User: The target is a thioesterase from an unclassified Mesorhizobium.

Target sequence: MDATRRFATMVTDDLIDGYGHMNMAHYLGAFSRAADVRLDDAIRLGPDGSIVSGLVTAEARVAYKKEAMRGDDLLLTTWIADLDEKRVHVAQTMVRGDGALLSTAEQLLLNFSLLSRRVEPFLPGVMAELGRLAEVDSGTFDPGLVSRRMGIRRMV

Starting nanobody, numbered sequentially: EVQLVESGGGLVQPGGSLRLSCVGSGRLDSSYLLGWYRQAPGQEPEFLARILRSGRAVYADSVKGRFTISRDLAKSTVYLQMDYLKPEDTAVYYCNAFSFRLLEEAWGQGTQVTVSS

Folding the sequences together gives this model.
Amino acid sequence: MDATRRFATMVTDDLIDGYGHMNMAHYLGAFSRAADVRLDDAIRLGPDGSIVSGLVTAEARVAYKKEAMRGDDLLLTTWIADLDEKRVHVAQTMVRGDGALLSTAEQLLLNFSLLSRRVEPFLPGVMAELGRLAEVDSGTFDPGLVSRRMGIRRMV
Amino acid sequence: EVQLVESGGGLVQPGGSLRLSCVGSGRLDSSYLLGWYRQAPGQEPEFLARILRSGRAVYADSVKGRFTISRDLAKSTVYLQMDYLKPEDTAVYYCNAFSFRLLEEAWGQGTQVTVSS
Repeated sequence: MDATRRFATMVTDDLIDGYGHMNMAHYLGAFSRAADVRLDDAIRLGPDGSIVSGLVTAEARVAYKKEAMRGDDLLLTTWIADLDEKRVHVAQTMVRGDGALLSTAEQLLLNFSLLSRRVEPFLPGVMAELGRLAEVDSGTFDPGLVSRRMGIRRMV
Repeated sequence: EVQLVESGGGLVQPGGSLRLSCVGSGRLDSSYLLGWYRQAPGQEPEFLARILRSGRAVYADSVKGRFTISRDLAKSTVYLQMDYLKPEDTAVYYCNAFSFRLLEEAWGQGTQVTVSS
């Protein structure tokens, strides 16, 4: 269950910039891969194994706290912060093997159909699975990880 | 653009085994959905297996229990272990990679598998 909430990786040589640090763009890359692992249930396959739909990022915010260095072990955590019929809002952290918080992120992802080439509602079964993950995540992450300017706005 | 090259095909007797490999140019990281298909002459392409970004695998009923998909991300390689091969498994086998991040799909050129006594 928690296995998909956590994503472990390492800073390899190809991620390093000219100053010996992980390039800022590769932080987002790592967050994106972590979100992919958490949200695999959103992928819809056809009966023939074809890929029908999945989540694409519409917005991302990354905060850089400390530098990641060559050879650092990284543990990324992804929580589902909010969910509606066609969107997922995730909150994320990146922690080094020594426990240091290196970065935080949030992403707003949209369910994109390769067939219609439009954003579409999740199928009911997919929605149910994502809802279960959102319930597991509820109240388990720092609400300060998400900004008030990103997310799913509901009219009151 | 990622490029894919299959290997490991060949001639094998019924009941035998083969392991196909597919190496990607550049880095096939965990963001790629990786899969295997096959096509026999005069037939439609057939889905066999796909490994998802979490590492979970999905199989077509026709090969479940006999075929195993796996990946080695450090080597940018996806594998198809094929056991208990039958003459009807004779086909050209293709690997496939897809990324929602890049909206990019790549196919290999294929490797021939022939199961014959």

All structures and binding effects here are computational predictions, with no experimental measurements behind them.

What do the binder swaps Ser31His and Phe100Leu do to affinity?

Model: They leave predicted affinity about the same, so the parent sequence stays. In CDR3, Phe100 lies against the target's Ile51, Ser53, Gly54, Val56 and Leu114. Leucine reaches only Gly54 and Leu114, but as another hydrophobic residue it may cover enough. CDR1 position 31 only grazes the target either way.

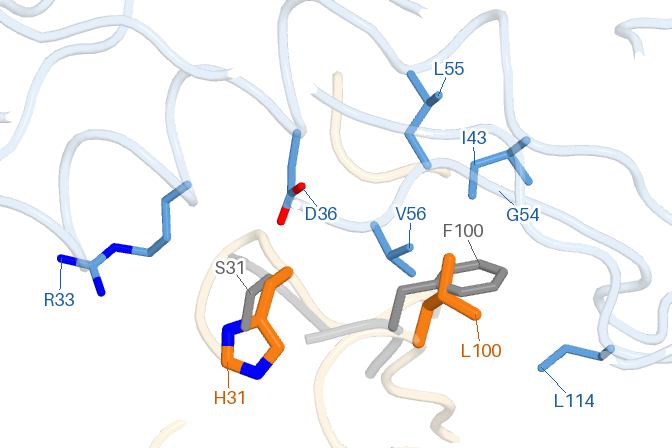
Phe100Leu and Ser31His near target Arg33, Gly54 and Leu114, with old side chains gray, new ones orange and target residues blue. Each close-up shows one of several predicted models, with close polar atoms joined by dashes; the text counts only contacts that most of the models share.

User: Is the Asp29Val, Leu33Arg mutant likely to gain or lose affinity?

Model: It is predicted to lose affinity. In CDR1, Val29 gives up aspartate's contact with target Arg33. The binder's new Arg33 forms a salt bridge to target Asp40, but its Arg53 loses one there. It also brings a charge against the target's hydrophobic Ile43 and Ile51, which may be costly.

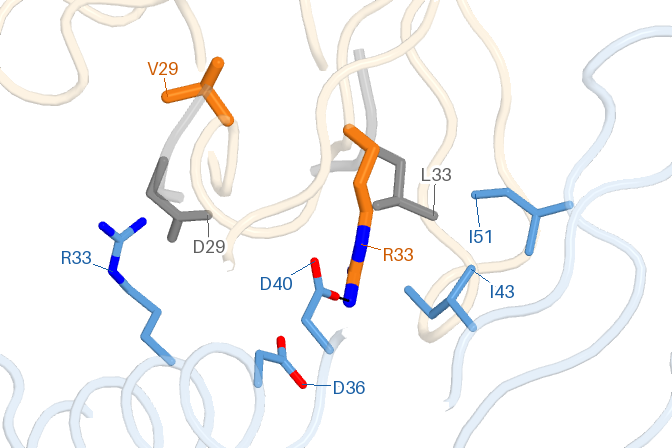
Leu33Arg and Asp29Val, with target Arg33, Asp40, Ile43 and Ile51.

User: Do Ser54Ile and Arg56Met tend to improve or spoil binding?

Model: They spoil predicted binding badly. In the parent's CDR2, Ser54 hydrogen-bonds to target Asp40 and Arg56 pairs with target Asp41. Hydrophobic side chains can do neither, a plausible cause, but the mutant cannot be placed reliably enough to examine its contacts.

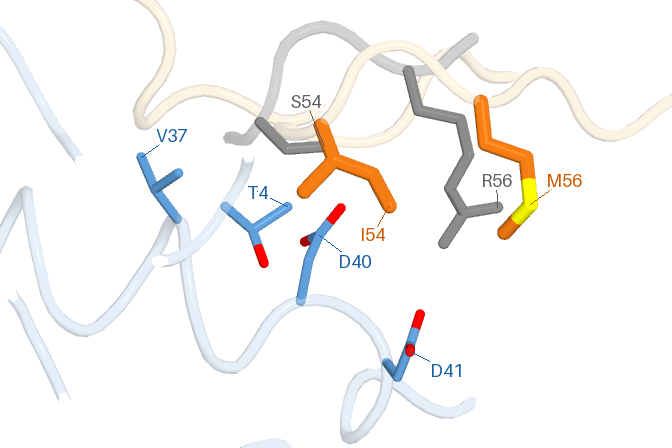
Ser54Ile and Arg56Met, with target Val37, Asp40 and Asp41.

User: Tell me whether Asp29Trp with Phe100Glu affects binding.

Model: It seems to: modelled binding weakens. Trp29 finds no lasting partner, and Glu100 retains only target Ile51 from phenylalanine's broad footprint. A carboxylate probably suits that largely nonpolar patch poorly.

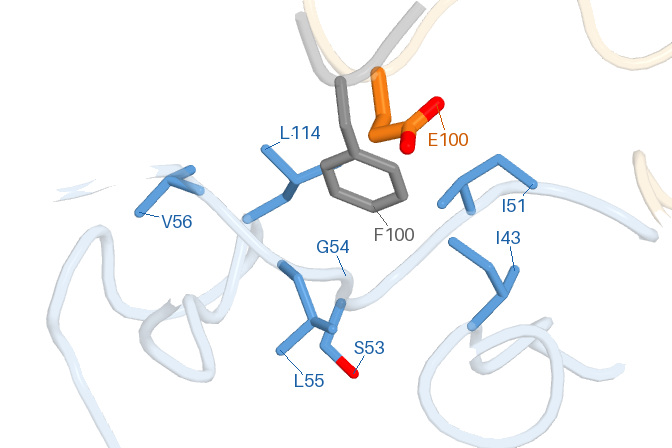
Phe100Glu, with target Ile51, Val56 and Leu114.

User: What do Arg53Lys and Phe100Tyr do to affinity?

Model: They reduce predicted affinity. In CDR2, Arg53 forms salt bridges with target Asp36 and Asp40, whereas lysine holds only Asp36 and also loses the backbone hydrogen bond to Asp40. Tyr100 reaches target Ile43 but leaves Ser53, Val56 and Leu114. Either swap could be responsible.

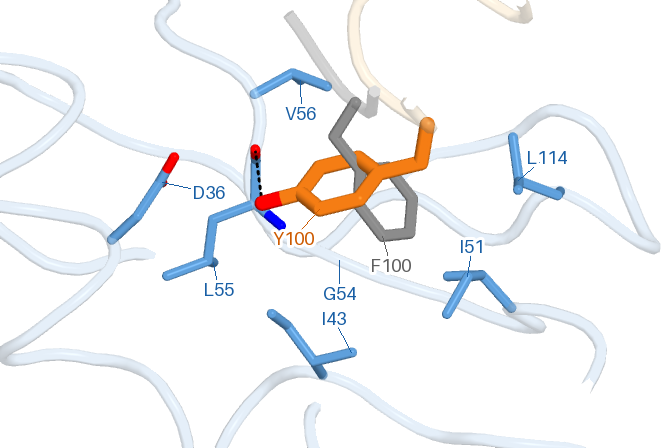
Phe100Tyr, with target Ile43, Ile51, Gly54 and Leu114.

User: Assess whether the Ser31Val, Leu33Ala mutant gains or loses affinity.

Model: It is expected to lose affinity. Val31 settles against target Arg33, but Ala33 hardly reaches target Ile51, where leucine touches both Ile43 and Ile51. The lost hydrophobic contact may outweigh the gain.

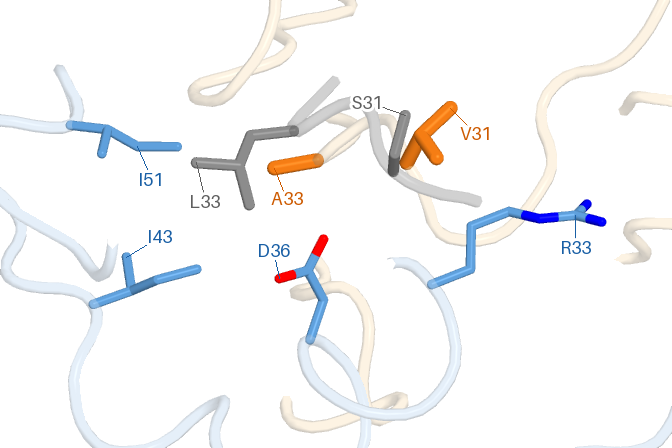
Leu33Ala and Ser31Val, with target Arg33, Ile43 and Ile51.

User: Do Arg53Glu and Ser54Gly improve or spoil binding?

Model: They improve predicted binding, and this mutant becomes the parent sequence. Glu53 trades arginine's salt bridges to target Asp36 and Asp40 for one to target Arg33, and touches Val37. Gly54 lacks serine's hydroxyl, but both positions keep their backbone hydrogen bonds to Asp40. Binder Ser31 also gains a hydrogen bond to target Asp36. Evidently position 53 need not be positive, despite the nearby acids.

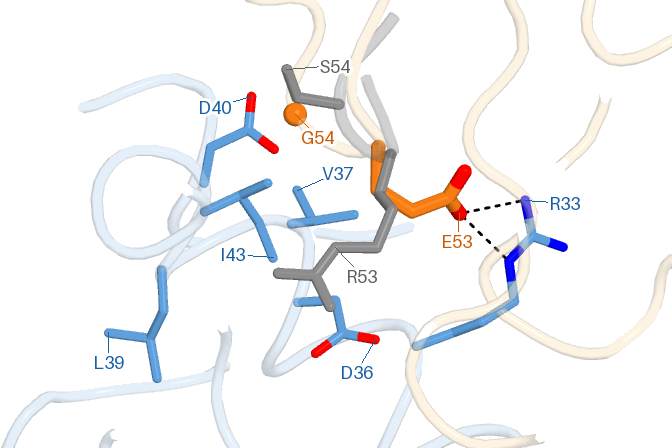
Arg53Glu and Ser54Gly, with target Arg33, Asp36, Val37 and Asp40.

User: Does Asp29Asn with Arg101Trp affect binding?

Model: Yes, computed binding weakens sharply. In CDR3, Arg101 touches target Ser32, pairs with Asp36 and hydrogen-bonds to Thr57, while tryptophan just rests on Val56. Binder Glu53 loses its salt bridge and sits near the like-charged target Asp36, perhaps a greater problem without arginine to offset it. Asn29 loses only glancing contacts.

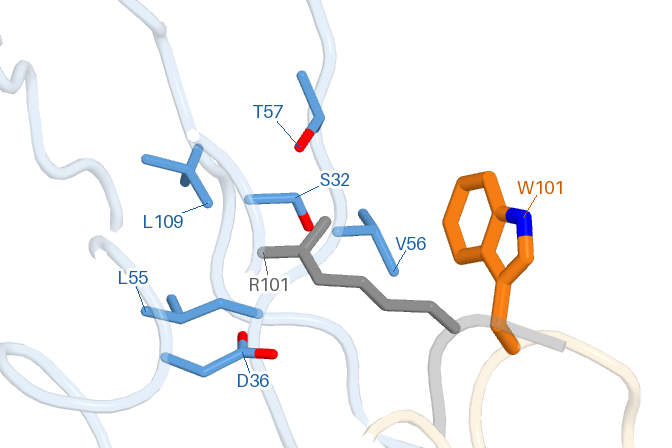
Arg101Trp, with target Ser32, Asp36, Val56 and Thr57.

User: What do Asp29Glu and Phe98Val do to affinity?

Model: They greatly reduce predicted affinity. Glu29 loses aspartate's faint contacts with target Leu15 and His26, while CDR3's Val98 still touches target Ile51, as phenylalanine does. Binder Ser31 and Tyr37 lose hydrogen bonds, and Glu53 lies near target Asp36, but the swapped residues' own contacts hardly explain so large a drop.

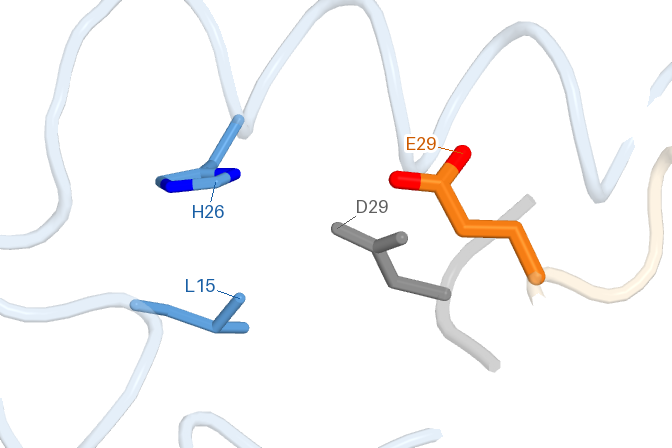
Asp29Glu, with target Leu15 and His26.

User: Is the Asp29Tyr, Arg101Lys mutant likely to gain or lose affinity?

Model: It is predicted to lose affinity. Tyr29 makes no stable contact. Lys101 keeps the charge but only brushes target Ser32, missing Asp36 and Thr57, and binder Glu53 again loses its salt bridge. Arginine's reach and multiple hydrogen-bond donors may matter beyond charge.

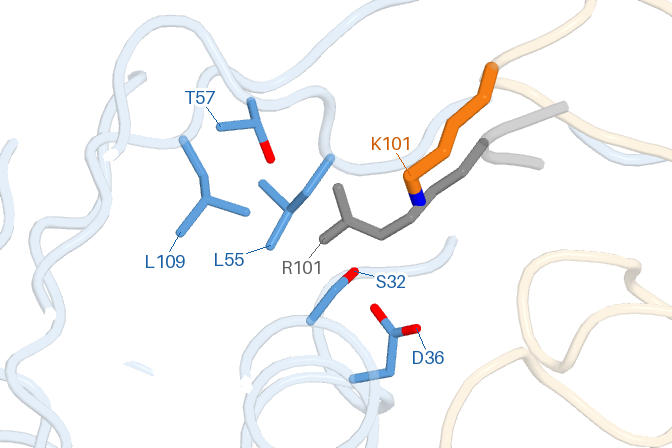
Arg101Lys, with target Ser32, Asp36 and Thr57.

User: Do Ser30Ile and Leu52Phe tend to improve or spoil binding?

Model: They seem to do neither in the predictions, so the parent stays. CDR1 position 30 only skims target Arg33 with either side chain. In CDR2, Phe52 keeps leucine's contacts with target Asp40 and Ile43 and adds Leu45, so the ring fits without evident benefit.

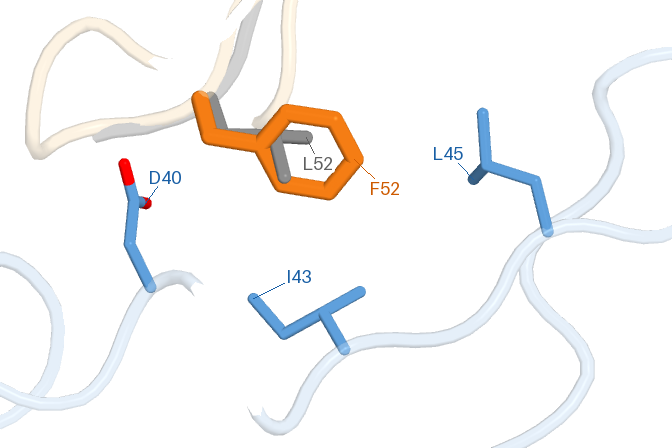
Leu52Phe, with target Asp40, Ile43 and Leu45.

User: Tell me whether Glu53His with Phe98Val affects binding.

Model: It does: predicted binding improves, and both swaps enter the parent sequence. His53 touches target Asp36, Val37 and Ile43 and adds a hydrogen bond to Asp40, plausibly suiting these acidic neighbours better than glutamate. Binder Asp29 takes over the salt bridge to target Arg33. Val98 still contacts target Ile51, so the earlier drop alongside Asp29Glu is unlikely to reflect valine alone.

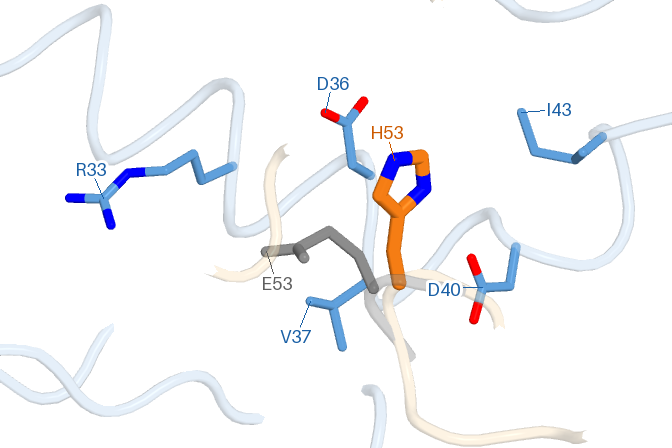
Glu53His, with target Arg33, Asp36, Val37, Asp40 and Ile43.

User: What do Ser31Gln and Ser99Arg do to affinity?

Model: They leave computed affinity roughly unchanged, and neither is kept. Gln31 leans more fully on target Arg33, while CDR3 position 99 has no regular partner before or after. Binder Arg27 and Asp29 lose their salt bridges, possibly offsetting any gain.

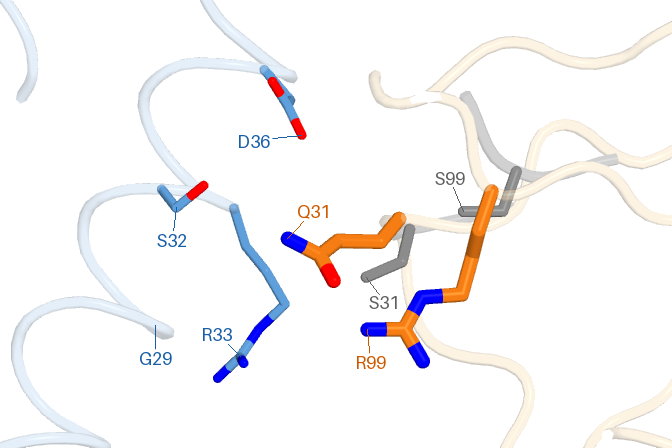
Ser31Gln and Ser99Arg, with target Ser32, Arg33 and Asp36.

User: Is the Gly54Ala, Leu102Ser mutant likely to gain or lose affinity?

Model: It is predicted to gain affinity and becomes the parent sequence. Ala54 keeps the backbone hydrogen bond to target Asp40 and adds contact with Val37 and Asp40, suggesting its methyl fills a small gap. CDR3 position 102 makes no lasting contact either way, though an indirect contribution cannot be excluded.

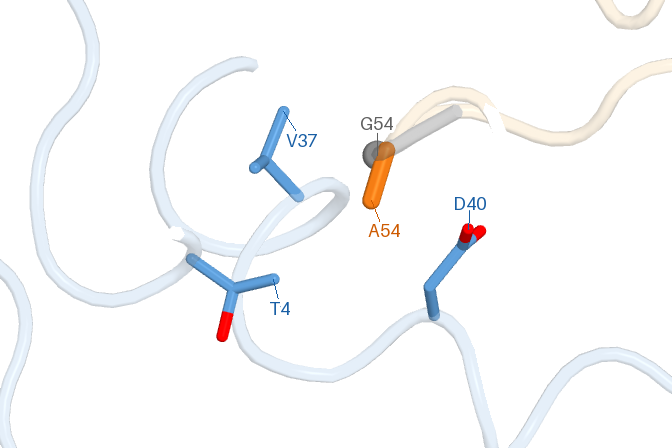
Gly54Ala, with target Thr4, Val37 and Asp40.

User: Do His53Tyr and Ala54Tyr improve or spoil binding?

Model: They spoil predicted binding severely. Tyr53 loses histidine's close fit against target Val37 and Asp40, although Tyr54 reaches target Thr4. In CDR1, Arg27 loses its salt bridge to target Asp14, and Asp29 no longer rests against target Arg33. Two large rings may shift how the binder sits.

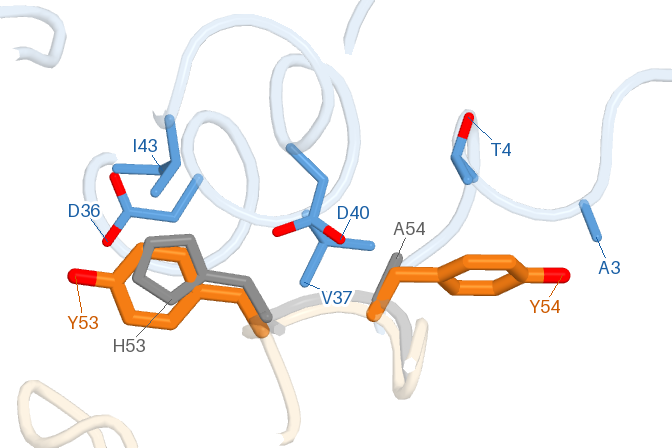
His53Tyr and Ala54Tyr, with target Thr4, Val37, Asp40 and Ile43.

User: Does His53Arg with Ala54Ser affect binding?

Model: Yes, modelled binding weakens greatly. These swaps restore the starting residues, and Arg53 again forms salt bridges with target Asp36 and Asp40. However, both positions lose target Val37, position 53 loses Ile43, and the same CDR1 contacts disappear. A close fit seems to count for more here than added charge pairs.

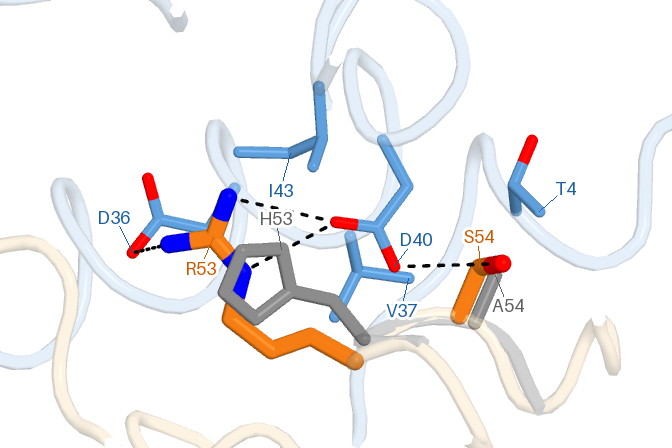
His53Arg and Ala54Ser, with target Asp36, Val37, Asp40 and Ile43.

User: What do Arg27Asn and Leu52Ile do to affinity?

Model: They reduce predicted affinity steeply. Asn27 touches target Thr12 in place of arginine's salt bridge to Asp14. Ile52 keeps target Asp40 and adds Leu45, but the binder's His53 and Ala54 lose target Ile43 and Val37, respectively. The Ser31Gln, Ser99Arg mutant tolerates losing that bridge, so a disturbed CDR2 fit may contribute.

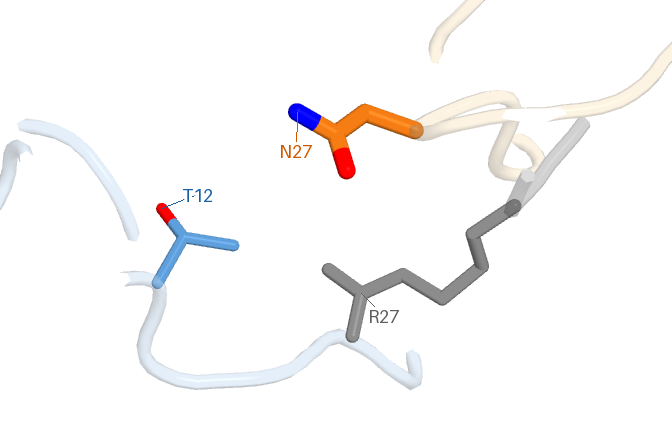
Arg27Asn near target Thr12, with the old binder laid onto the new pose.

User: Assess whether the Arg50Ser, Ala54Arg mutant gains or loses affinity.

Model: It is expected to lose much affinity. In CDR2, Arg50 lies against target Leu45 and hydrogen-bonds to the Gly49 backbone, whereas serine scarcely reaches Leu45. Arg54 gains a salt bridge to target Asp41 but approaches the positively charged Arg38 and Arg132. Both lost contact and repulsion could contribute.

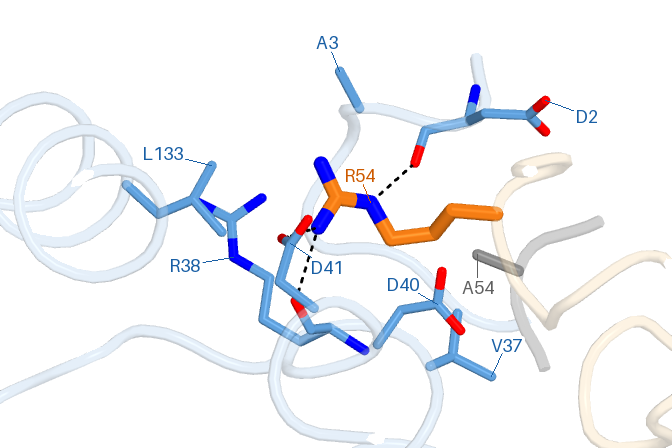
Ala54Arg, with target Val37, Arg38, Asp40 and Asp41.

User: Which design comes out best overall?

Model: The one carrying Arg53His, Ser54Ala, Phe98Val and Leu102Ser relative to the start. It is predicted to bind far better, with a confidently modelled interface.

Its sequence: EVQLVESGGGLVQPGGSLRLSCVGSGRLDSSYLLGWYRQAPGQEPEFLARILHAGRAVYADSVKGRFTISRDLAKSTVYLQMDYLKPEDTAVYYCNAVSFRSLEEAWGQGTQVTVSS

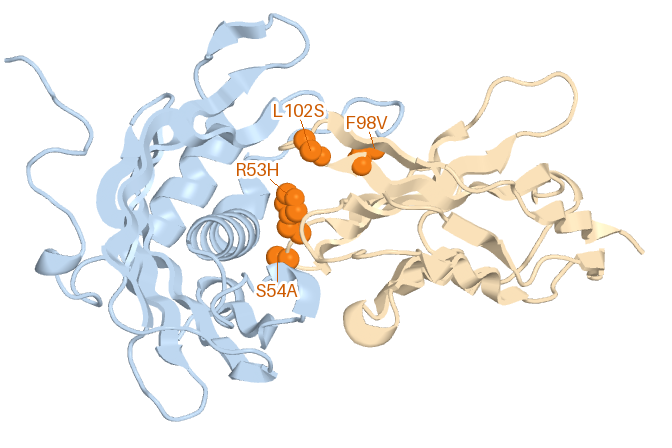
The final complex, with the target pale blue, the binder pale orange and side chains that differ from the start as orange spheres.

User: What does this target want from a binder?

Model: The predictions favor a snug CDR2 against the target helix bearing Asp36, Val37 and Asp40. Histidine at binder position 53 and alanine at 54 do best, both with backbone hydrogen bonds to Asp40. Every mutant with a bulky residue at 54 fares far worse.

The target's Ile51 to Val56 stretch and Leu114 favor hydrophobic partners: Leu33, Val98 and especially the broadly contacting Phe100, where leucine appears tolerable. Mutants with a charge at 33 or 100, alanine at 33 or tyrosine at 100 fall behind.

Around these, the predictions favor keeping binder Arg101 for target Asp36 and Thr57, Arg56 for Asp41, Arg50 for Leu45 and Gly49, and Arg27 for Asp14. Binder Asp29 faces target Arg33, and every mutant replacing it loses ground. Positions 30, 31 and 99 look more permissive. Since all swaps come in pairs, these single-position preferences remain inferences, but the predictions argue against giving up a close fit merely to add a salt bridge.